# Reading a nanobody interface with a Streptomyces YrhB domain, change by change

The target, a YrhB domain-containing protein from Streptomyces: MLNHGEALRVAEALLQQERGPYDPELVIDYENAEIRGGLLIAPFNSPEYLESRDPQDMLLDCWPILVDLKSGKARLGTIEDRQLWQEE

The starting binder, a nanobody: EVQLVESGGGLVQAGESLRLSCAASGSLFGILGMGWYRQPPGKQREGVAAINWFNQKAYAESVKGRFAISKANAKNTVYLQMNSLRPEDTAVYYCKVVDRRATYWGQGTQVTVSS

The two are predicted to dock like this:
């Protein structure tokens, strides 16, 4: 079973693996990483947004990375995962 | 195609409130995020508030504590509650919807705050 730090390293590795040679730089939003139901949920965004927290810099098409703490398997989130955030 | 219907703008006095709405309809393939941006007279368009599909929110420093963004997923609608309005908030407010396929902008709604 992965601890918080181990799961974050798995998330970072997946983020870099998914980045194409022409894709913009993306960084894990460590401040907003959280655990829900055995998953580490790791949001990511532009370096500019992580610094400014201004909506002008916020990318709206970034899916969080989900790391299963028991298996250590990571994947990008999809629209089907939105129930993890129970708001309207 | 996709239509954005913006509403809720108008003329108000300083200190009053407005609520903006933006409803997206048509050939949508999954809304990833929505936001509000404004263009003050004679200035460049600037971000006001944004929300993504997992409810992470961001606000411009100038509106924190006064404005609140929210969404209704069942209605594909984003709202901006604007409290304690100031003359500096006068601008055309644009809705932005980021769908899996494309990004869409509203036509804009005028908000004018008189002193």
């Amino acid at each position: 079973m992965l601890n918080h730090g181990e799961a974050l390293r798995v998330a970072e590795a997946l983020l870099q693996q998914e980045r194409g040679p022409y894709d913009p730089e993306l960084v894990i939003d460590y401040e907003n990483a959280e655990i829900r139901g055995g998953l580490l949920i790791a949001p990511f965004n532009s370096p500019e947004y992580l610094e400014s927290r201004d909506p002008q810099d916020m990318l709206l098409d970034c899916w969080p990375i989900l790391v299963d703490l028991k298996s250590g398997k990571a994947r990008l989130g999809t629209i089907e995962d939105r129930q993890l955030w129970q708001e309207e | 195609e996709v239509q954005l219907v913006e509403s809720g703008g108008g003329l108000v006095q300083a200190g009053e409130s407005l609520r903006l709405s933006c409803a997206a309809s048509g050939s949508l393939f999954g809304i990833l995020g929505m936001g509000w941006y404004r263009q003050p007279p004679g200035k460049q368009r600037e971000g006001v508030a944004a929300i993504n599909w997992f409810n992470q929110k961001a606000y411009a420093e100038s509106v924190k504590g006064r404005f609140a963004i929210s969404k209704a997923n069942a209605k594909n609608t984003v709202y901006l509650q604007m409290n304690s309005l100031r003359p500096e908030d006068t601008a055309v407010y644009y809705c932005k919807v980021v769908d899996r396929r494309a990004t869409y902008w509203g036509q804009g709604t005028q908000v004018t705050v008189s002193s």

Both chains are numbered sequentially, without an antibody numbering scheme. The site combines helical target residues, including Tyr49, Pro55, Arg82 and Trp85, with loops carrying Pro43, Met58, Leu60, Trp63 and Pro64. Acidic residues such as Asp29, Asp61 and Glu87 add polar spots. The nanobody starts out binding mainly through CDR2, its second binding loop, with help from CDR1 and CDR3.

Every structure and binding effect here, however plausible, is a computed prediction rather than a measurement. Each step changes the nanobody and is compared with the baseline, the best design up to that point.

## Step 1: tyrosine at 54, phenylalanine at 59

Tyrosine in place of Phe54 and phenylalanine in place of Tyr59, both in CDR2, are predicted to be affinity-neutral. The ring at 54 still packs against the target's Pro43, Pro64 and Trp85, and its new hydroxyl allows a hydrogen bond to the target's Cys62 backbone. Position 59 stays peripheral. The extra bond brings no evident gain, and the baseline stands.

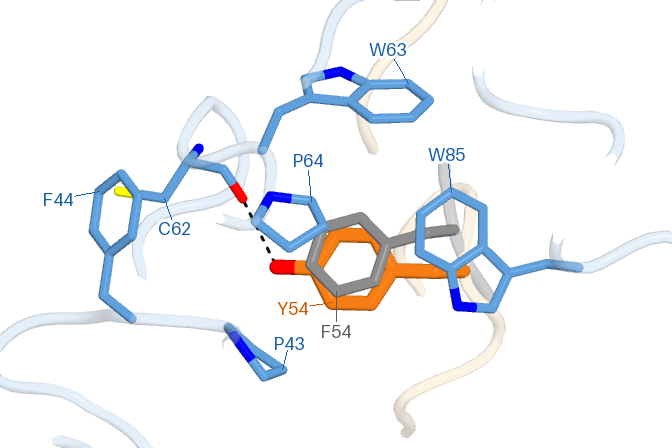
Tyrosine in place of Phe54 near the target's Pro43, Cys62, Pro64 and Trp85, with the old side chain gray, the new one orange and target residues blue. The close-ups each come from a single predicted structure, whose polar contacts are dashed; the text goes by what most predictions agree on, which may be fewer bonds.

## Step 2: leucine at 33, threonine at 51

With leucine in place of Gly33 in CDR1 and threonine in place of Ile51 in CDR2, the modelled hold is looser than the baseline's. Leu33 packs against the target's Leu60, which glycine only grazed, but Thr51 loses isoleucine's faint contact there. The binder's Gly47 also loses its backbone hydrogen bond to the target's Gln56. Either change could be responsible, and neither is kept.

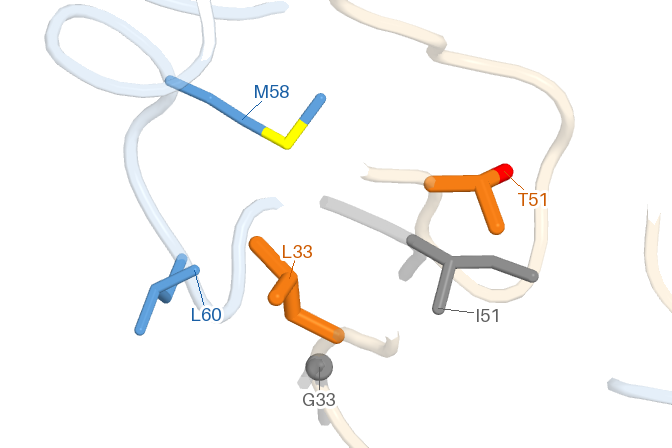
Leucine in place of Gly33 and threonine in place of Ile51, with the target's Met58 and Leu60.

## Step 3: phenylalanine at 33, tyrosine at 54

With phenylalanine in place of Gly33 and tyrosine in place of Phe54, predicted binding is far weaker. Phe33 reaches the target's Met58 and Leu60, but Tyr54 slips off the target's Pro43, and the binder's Leu32 leaves the target's Asp61. Tyr54 was tolerated in step 1, so suspicion falls on a rigid ring at 33 displacing its neighbors.

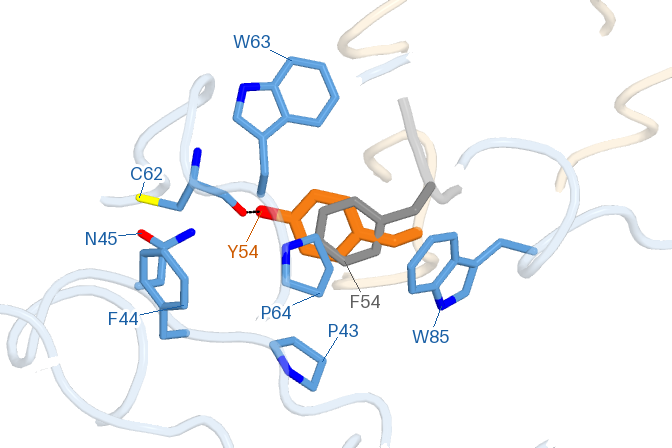
Tyrosine in place of Phe54, with the target's Pro43, Cys62, Pro64 and Trp85.

## Step 4: serine at 53, glycine at 58

Serine in place of Trp53 and glycine in place of Ala58 give a binder expected to be looser. Tryptophan spans the target's Trp63, Pro64, Arg82 and Trp85, while serine reaches only Trp63. Gly58 gives up alanine's packing against the target's Tyr49 and Pro55. Both changes strip nonpolar surface from CDR2, a likely cause of the loss.

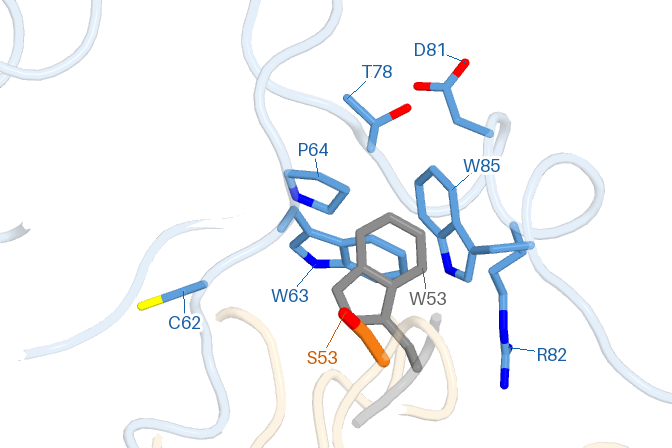
Serine in place of Trp53, with the target's Trp63, Pro64, Arg82 and Trp85.

## Step 5: tryptophan at 50

Tryptophan in place of Ala50 is a large predicted setback. This CDR2 alanine sits just within reach of the target's Pro55, Met58 and Leu60. With tryptophan, the complex has no reliable modelled arrangement, suggesting the gap is too small for a double ring.

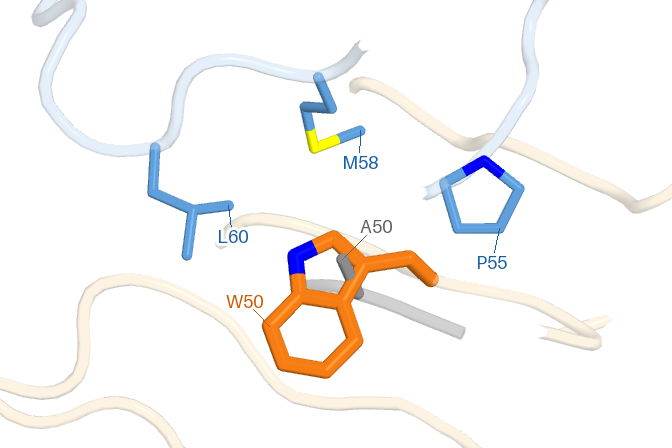
Tryptophan in place of Ala50, with the target's Pro55, Met58 and Leu60.

## Step 6: isoleucine at 56, glycine at 58

Isoleucine in place of Gln56, with glycine in place of Ala58, is predicted to reduce affinity. Ile56 packs against the target's Asn32, Pro43, Tyr49 and Met58, but cannot make glutamine's hydrogen bond to the target's Asp29. Gly58 again loses alanine's packing. New backbone hydrogen bonds from the binder's Lys57 and Tyr59 apparently fail to compensate.

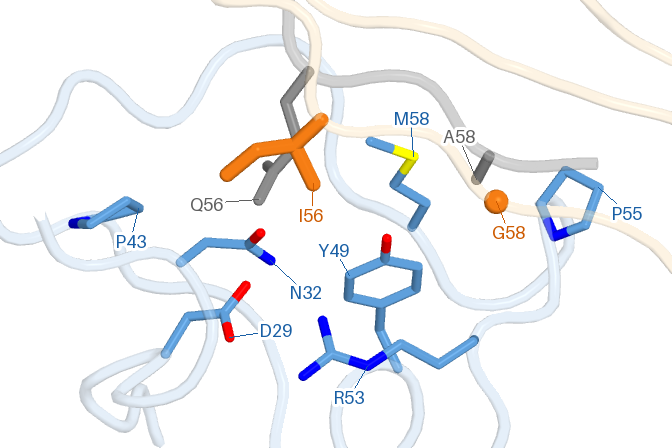
Isoleucine in place of Gln56 and glycine in place of Ala58, with the target's Asp29, Tyr49, Pro55 and Met58.

## Step 7: phenylalanine at 59

With phenylalanine in place of Tyr59 alone, the computed hold is neither firmer nor looser. Both rings merely brush the target around Arg53 and Pro55, so the hydroxyl seems dispensable. The starting design remains the baseline.

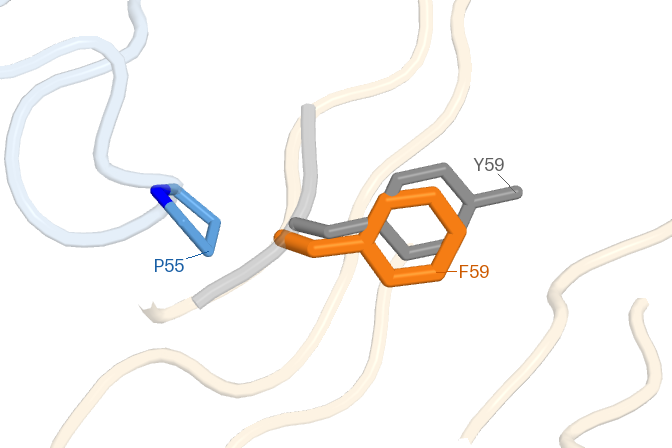
Phenylalanine in place of Tyr59, beside the target's Pro55.

## Step 8: serine at 32, tyrosine at 98

With serine in place of Leu32 in CDR1 and tyrosine in place of Val98 in CDR3, predicted binding is weaker. Ser32 keeps contact with the target's Trp63 and trades packing against its Asp61 for a hydrogen bond to its Leu60 backbone. Tyr98 retains valine's contact with that leucine and picks up the aspartate. These contacts do not readily explain the decline.

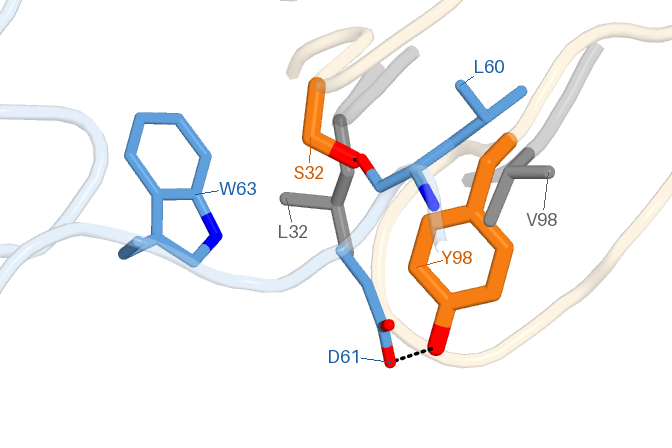
Serine in place of Leu32 and tyrosine in place of Val98, with the target's Leu60, Asp61 and Trp63.

## Step 9: methionine at 33, phenylalanine at 55

Methionine in place of Gly33 and phenylalanine in place of Asn55 give a binder expected to be tighter. Met33 packs against the target's Leu60, and its flexible, unbranched chain may fit more easily than leucine or phenylalanine did. In CDR2, Phe55 gives up asparagine's hydrogen bond to the target's Glu87 but lies against its Trp85, Glu87 and Glu88. Even glutamates offer a ring some nonpolar carbon to rest on.

The nanobody also shifts. Its Trp53 leaves the target's Pro64 and hydrogen-bonds to the target's Arg82 backbone, while its Ala50 settles against the target's Pro55. The credit cannot be divided, and both changes enter the baseline.

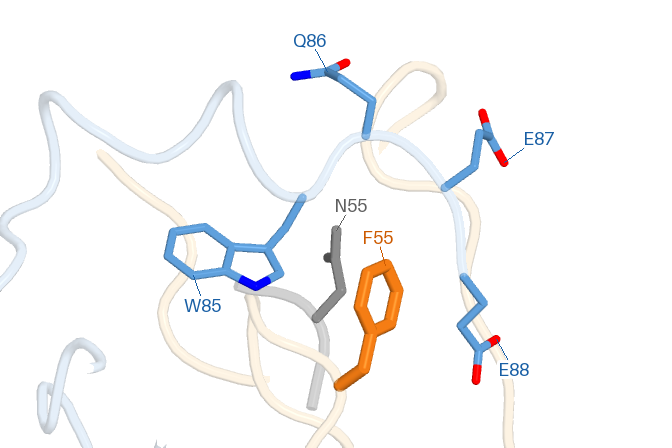
Phenylalanine in place of Asn55, with the target's Trp85, Gln86, Glu87 and Glu88.

## Step 10: phenylalanine at 53

Phenylalanine in place of Trp53 is a large predicted setback against the new baseline. The smaller ring still meets the target's Trp63 and Trp85, but loses both the packing and the hydrogen bond at its Arg82. A backbone bond to the target's Trp85 appears as the binder's Asn73 loses its own. This lone change suggests that tryptophan's breadth and ring NH matter beyond simply being aromatic.

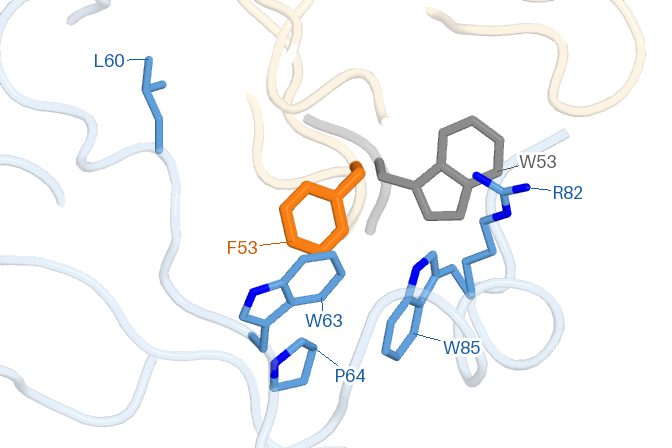
Phenylalanine in place of Trp53, with the target's Trp63, Arg82 and Trp85.

## Step 11: tyrosine at 51, isoleucine at 57

Tyrosine in place of Ile51 and isoleucine in place of Lys57 are predicted to reduce affinity sharply. No dependable complex emerges. In the baseline, Ile51 only grazes the target's Glu88, while Lys57 forms a salt bridge with it. Isoleucine cannot supply that charge, and tyrosine may crowd CDR2.

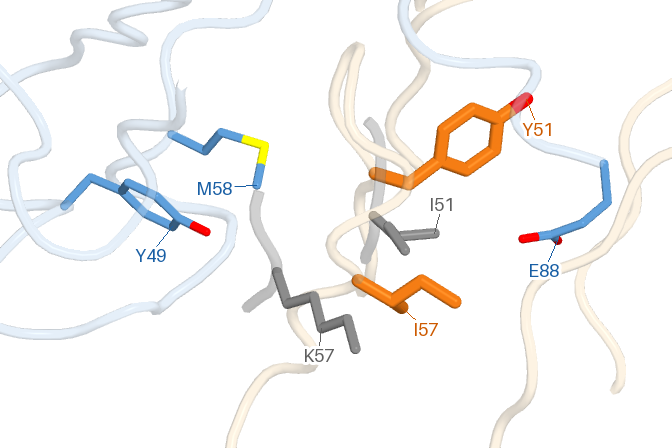
Isoleucine in place of Lys57 and tyrosine in place of Ile51, with the target's Tyr49, Met58 and Glu88.

## Step 12: threonine at 29, phenylalanine at 51

With threonine in place of Phe29 in CDR1 and phenylalanine in place of Ile51, the modelled hold is far looser. The original residues only skim the target, at Ile79 and Glu88 respectively, yet the variant finds no convincing placement. Lost contacts explain little here, so these side chains may instead support the nanobody's own loops.

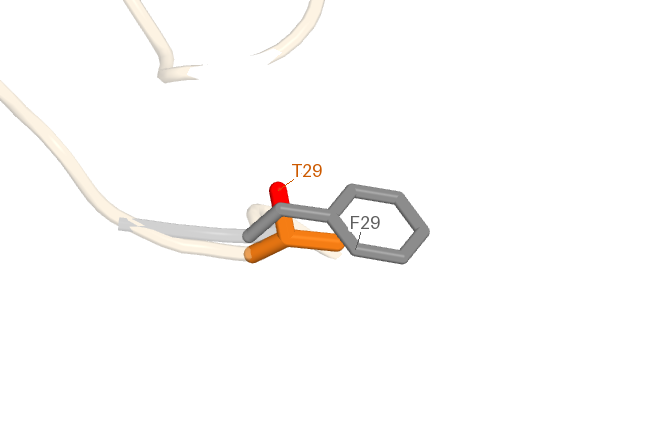
A close-up of threonine in place of Phe29.

## Step 13: threonine at 30, lysine at 56

With threonine in place of Gly30 in CDR1 and lysine in place of Gln56, predicted binding is far weaker. The variant's placement is uncertain. Gly30 hardly meets the target, but the baseline's Gln56 hydrogen-bonds to the target's Asp29 and Asn45 and packs against its Pro43 and Tyr49. An amide both donates and accepts hydrogen bonds, whereas lysine only donates, which may matter here, although Thr30 could share the blame.

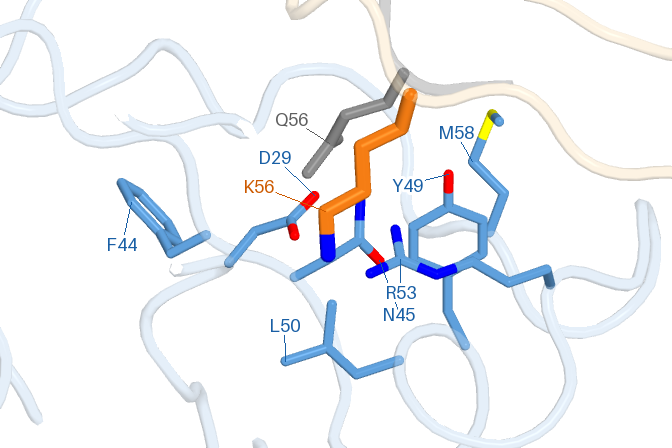
Lysine in place of Gln56, laid onto the baseline's pose, with the target's Asp29, Asn45 and Tyr49.

## Step 14: leucine at 51, valine at 58

Leucine in place of Ile51 and valine in place of Ala58 give a binder expected to be much looser. Again no trustworthy complex forms. Ala58 rests against the target's Asp54 and Pro55, where a branched side chain may not fit. Leucine at the barely contacting position 51 could also disturb the loop.

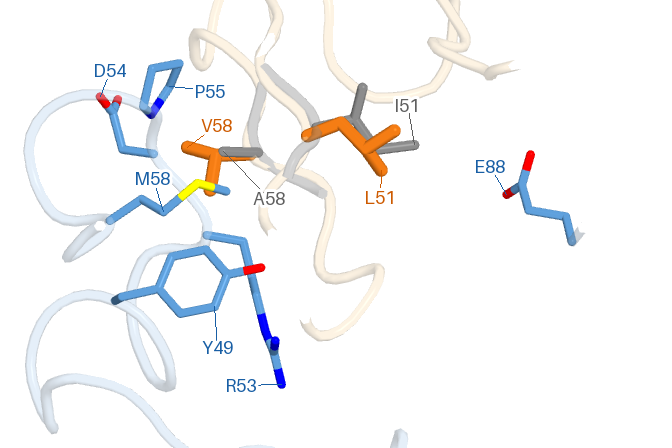
Valine in place of Ala58 and leucine in place of Ile51, laid onto the baseline's pose, with the target's Asp54, Pro55 and Glu88.

## Step 15: proline at 30, glutamine at 55

Proline in place of Gly30 and glutamine in place of Phe55 are a predicted setback. Pro30 gains packing against the target's Ile79 and Arg82, but Gln55 abandons the target's Trp85, Glu87 and Glu88 and only brushes its Asn32. Losing the ring plausibly outweighs the gain, though proline also constrains the backbone.

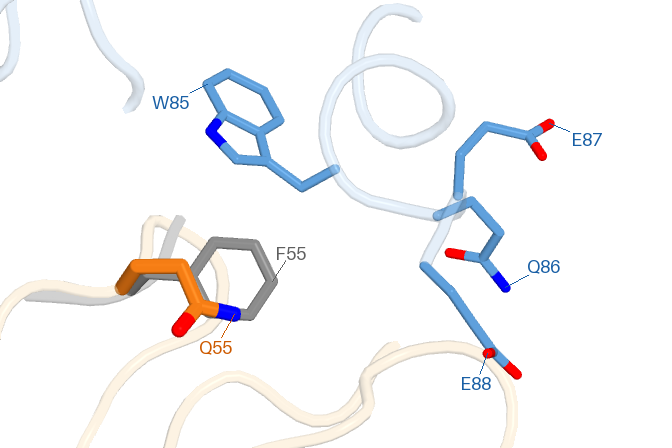
Glutamine in place of Phe55, with the target's Trp85, Gln86, Glu87 and Glu88.

## Step 16: methionine at 53, histidine at 55

Methionine in place of Trp53 and histidine in place of Phe55 are predicted to reduce affinity greatly. The model cannot place the variant with confidence. Both original rings pack against the target's Trp85. Methionine lacks tryptophan's flat face and NH, and histidine is smaller and more polar than phenylalanine, so that patch probably loses support from both.

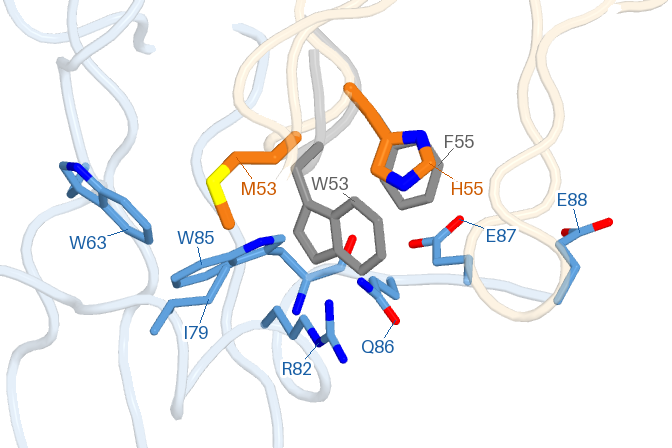
Methionine in place of Trp53 and histidine in place of Phe55, with the target's Trp63, Arg82, Trp85 and Glu87.

## Step 17: leucine at 30

With leucine in place of Gly30, the computed hold is firmer than the baseline's. Glycine only grazes the target's Ile79, whereas leucine packs against both that residue and the target's Trp63. As the only change, it earns the credit, probably by covering exposed hydrophobic surface. Leu30 joins the baseline.

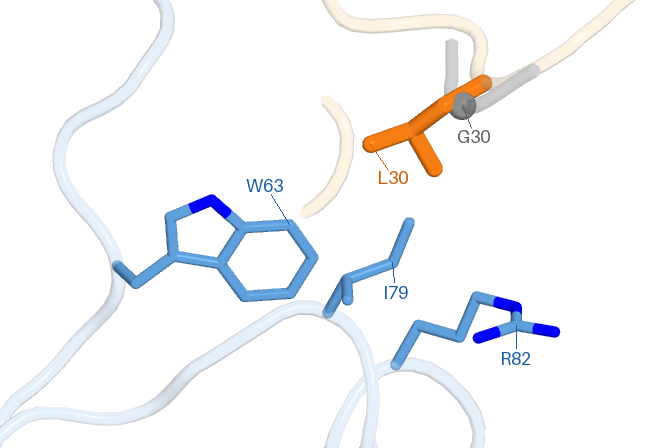
Leucine in place of Gly30, with the target's Trp63, Ile79 and Arg82.

## Step 18: phenylalanine at 30, proline at 32

With phenylalanine in place of Leu30 and proline in place of Leu32, predicted binding is weaker. Phe30 reaches the same target residues as leucine, and position 32 remains marginal near the target's Asp61. The binder's Arg100 loses a salt bridge to that aspartate. Proline may strain CDR1, or the ring may fit less well, but the contacts cannot settle it.

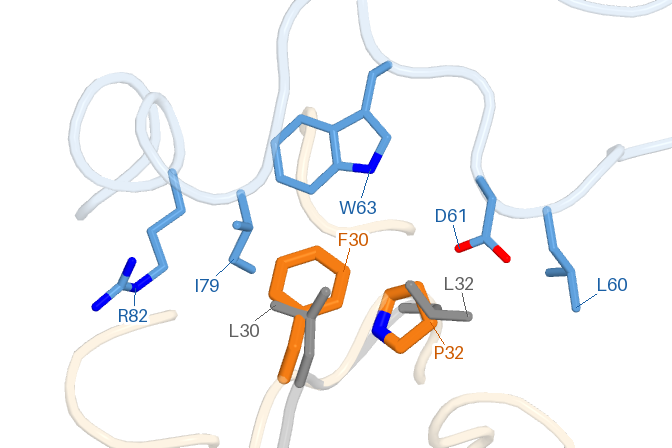
Phenylalanine in place of Leu30 and proline in place of Leu32, with the target's Asp61, Trp63 and Ile79.

## Step 19: glutamate at 59 and 101

Glutamate in place of both Tyr59 and Arg101 gives a binder expected to be tighter. Position 59 keeps its backbone-to-backbone hydrogen bond with the target's Arg53, and position 101, in CDR3, has no steady target contact before or after. The binder's Arg100 again loses its salt bridge, so that bond appears dispensable. The contacts do not explain the gain. Both changes are kept.

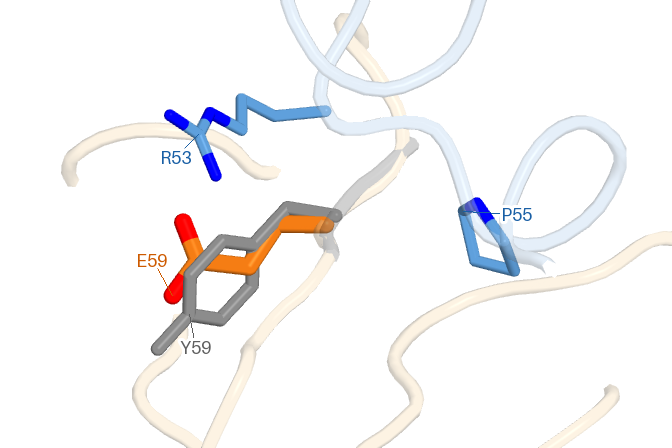
Glutamate in place of Tyr59, with the target's Arg53 and Pro55.

## The resulting design

The best design overall comes from step 19: EVQLVESGGGLVQAGESLRLSCAASGSLFLILMMGWYRQPPGKQREGVAAINWFFQKAEAESVKGRFAISKANAKNTVYLQMNSLRPEDTAVYYCKVVDREATYWGQGTQVTVSS

It carries Leu30, Met33, Phe55, Glu59 and Glu101. It is predicted to bind far better than the starting nanobody, with a confidently modelled interface.

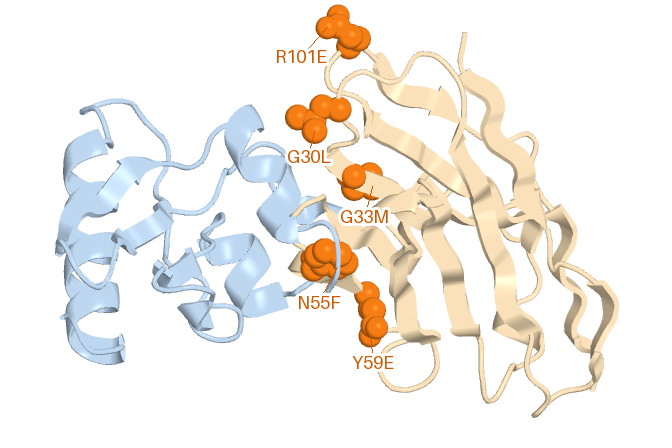
The whole final complex, with the target pale blue, the binder pale orange and side chains that differ from the start as orange spheres.

## What this target wants

The predictions favor an aromatic CDR2 cluster around the target's Trp85. Tryptophan at binder position 53 has the clearest support, packing against the target's Arg82 and bonding to its backbone. Phenylalanine at 54 covers the target's Trp63 and Pro64, and phenylalanine at 55 extends to its terminal glutamates.

Around that core, the models favor aliphatic side chains: leucine at 30 against the target's Trp63, and methionine at 33 and valine at 98 against its Leu60. Alanines at 50 and 58 suit the close approach to the target's Pro55. The preferred polar anchors are the binder's Gln56, bonded to the target's Asp29 and Asn45, and its Lys57, paired with the target's Glu88. Position 59 binds through its backbone and accepts varied side chains.

The predictions argue against shrinking Trp53 or putting a bulky ring at 50. More tentatively, since the evidence comes from paired changes, they disfavor a ring at 33, a polar residue at 55, and replacing Ile51, Gln56, Lys57 or Ala58.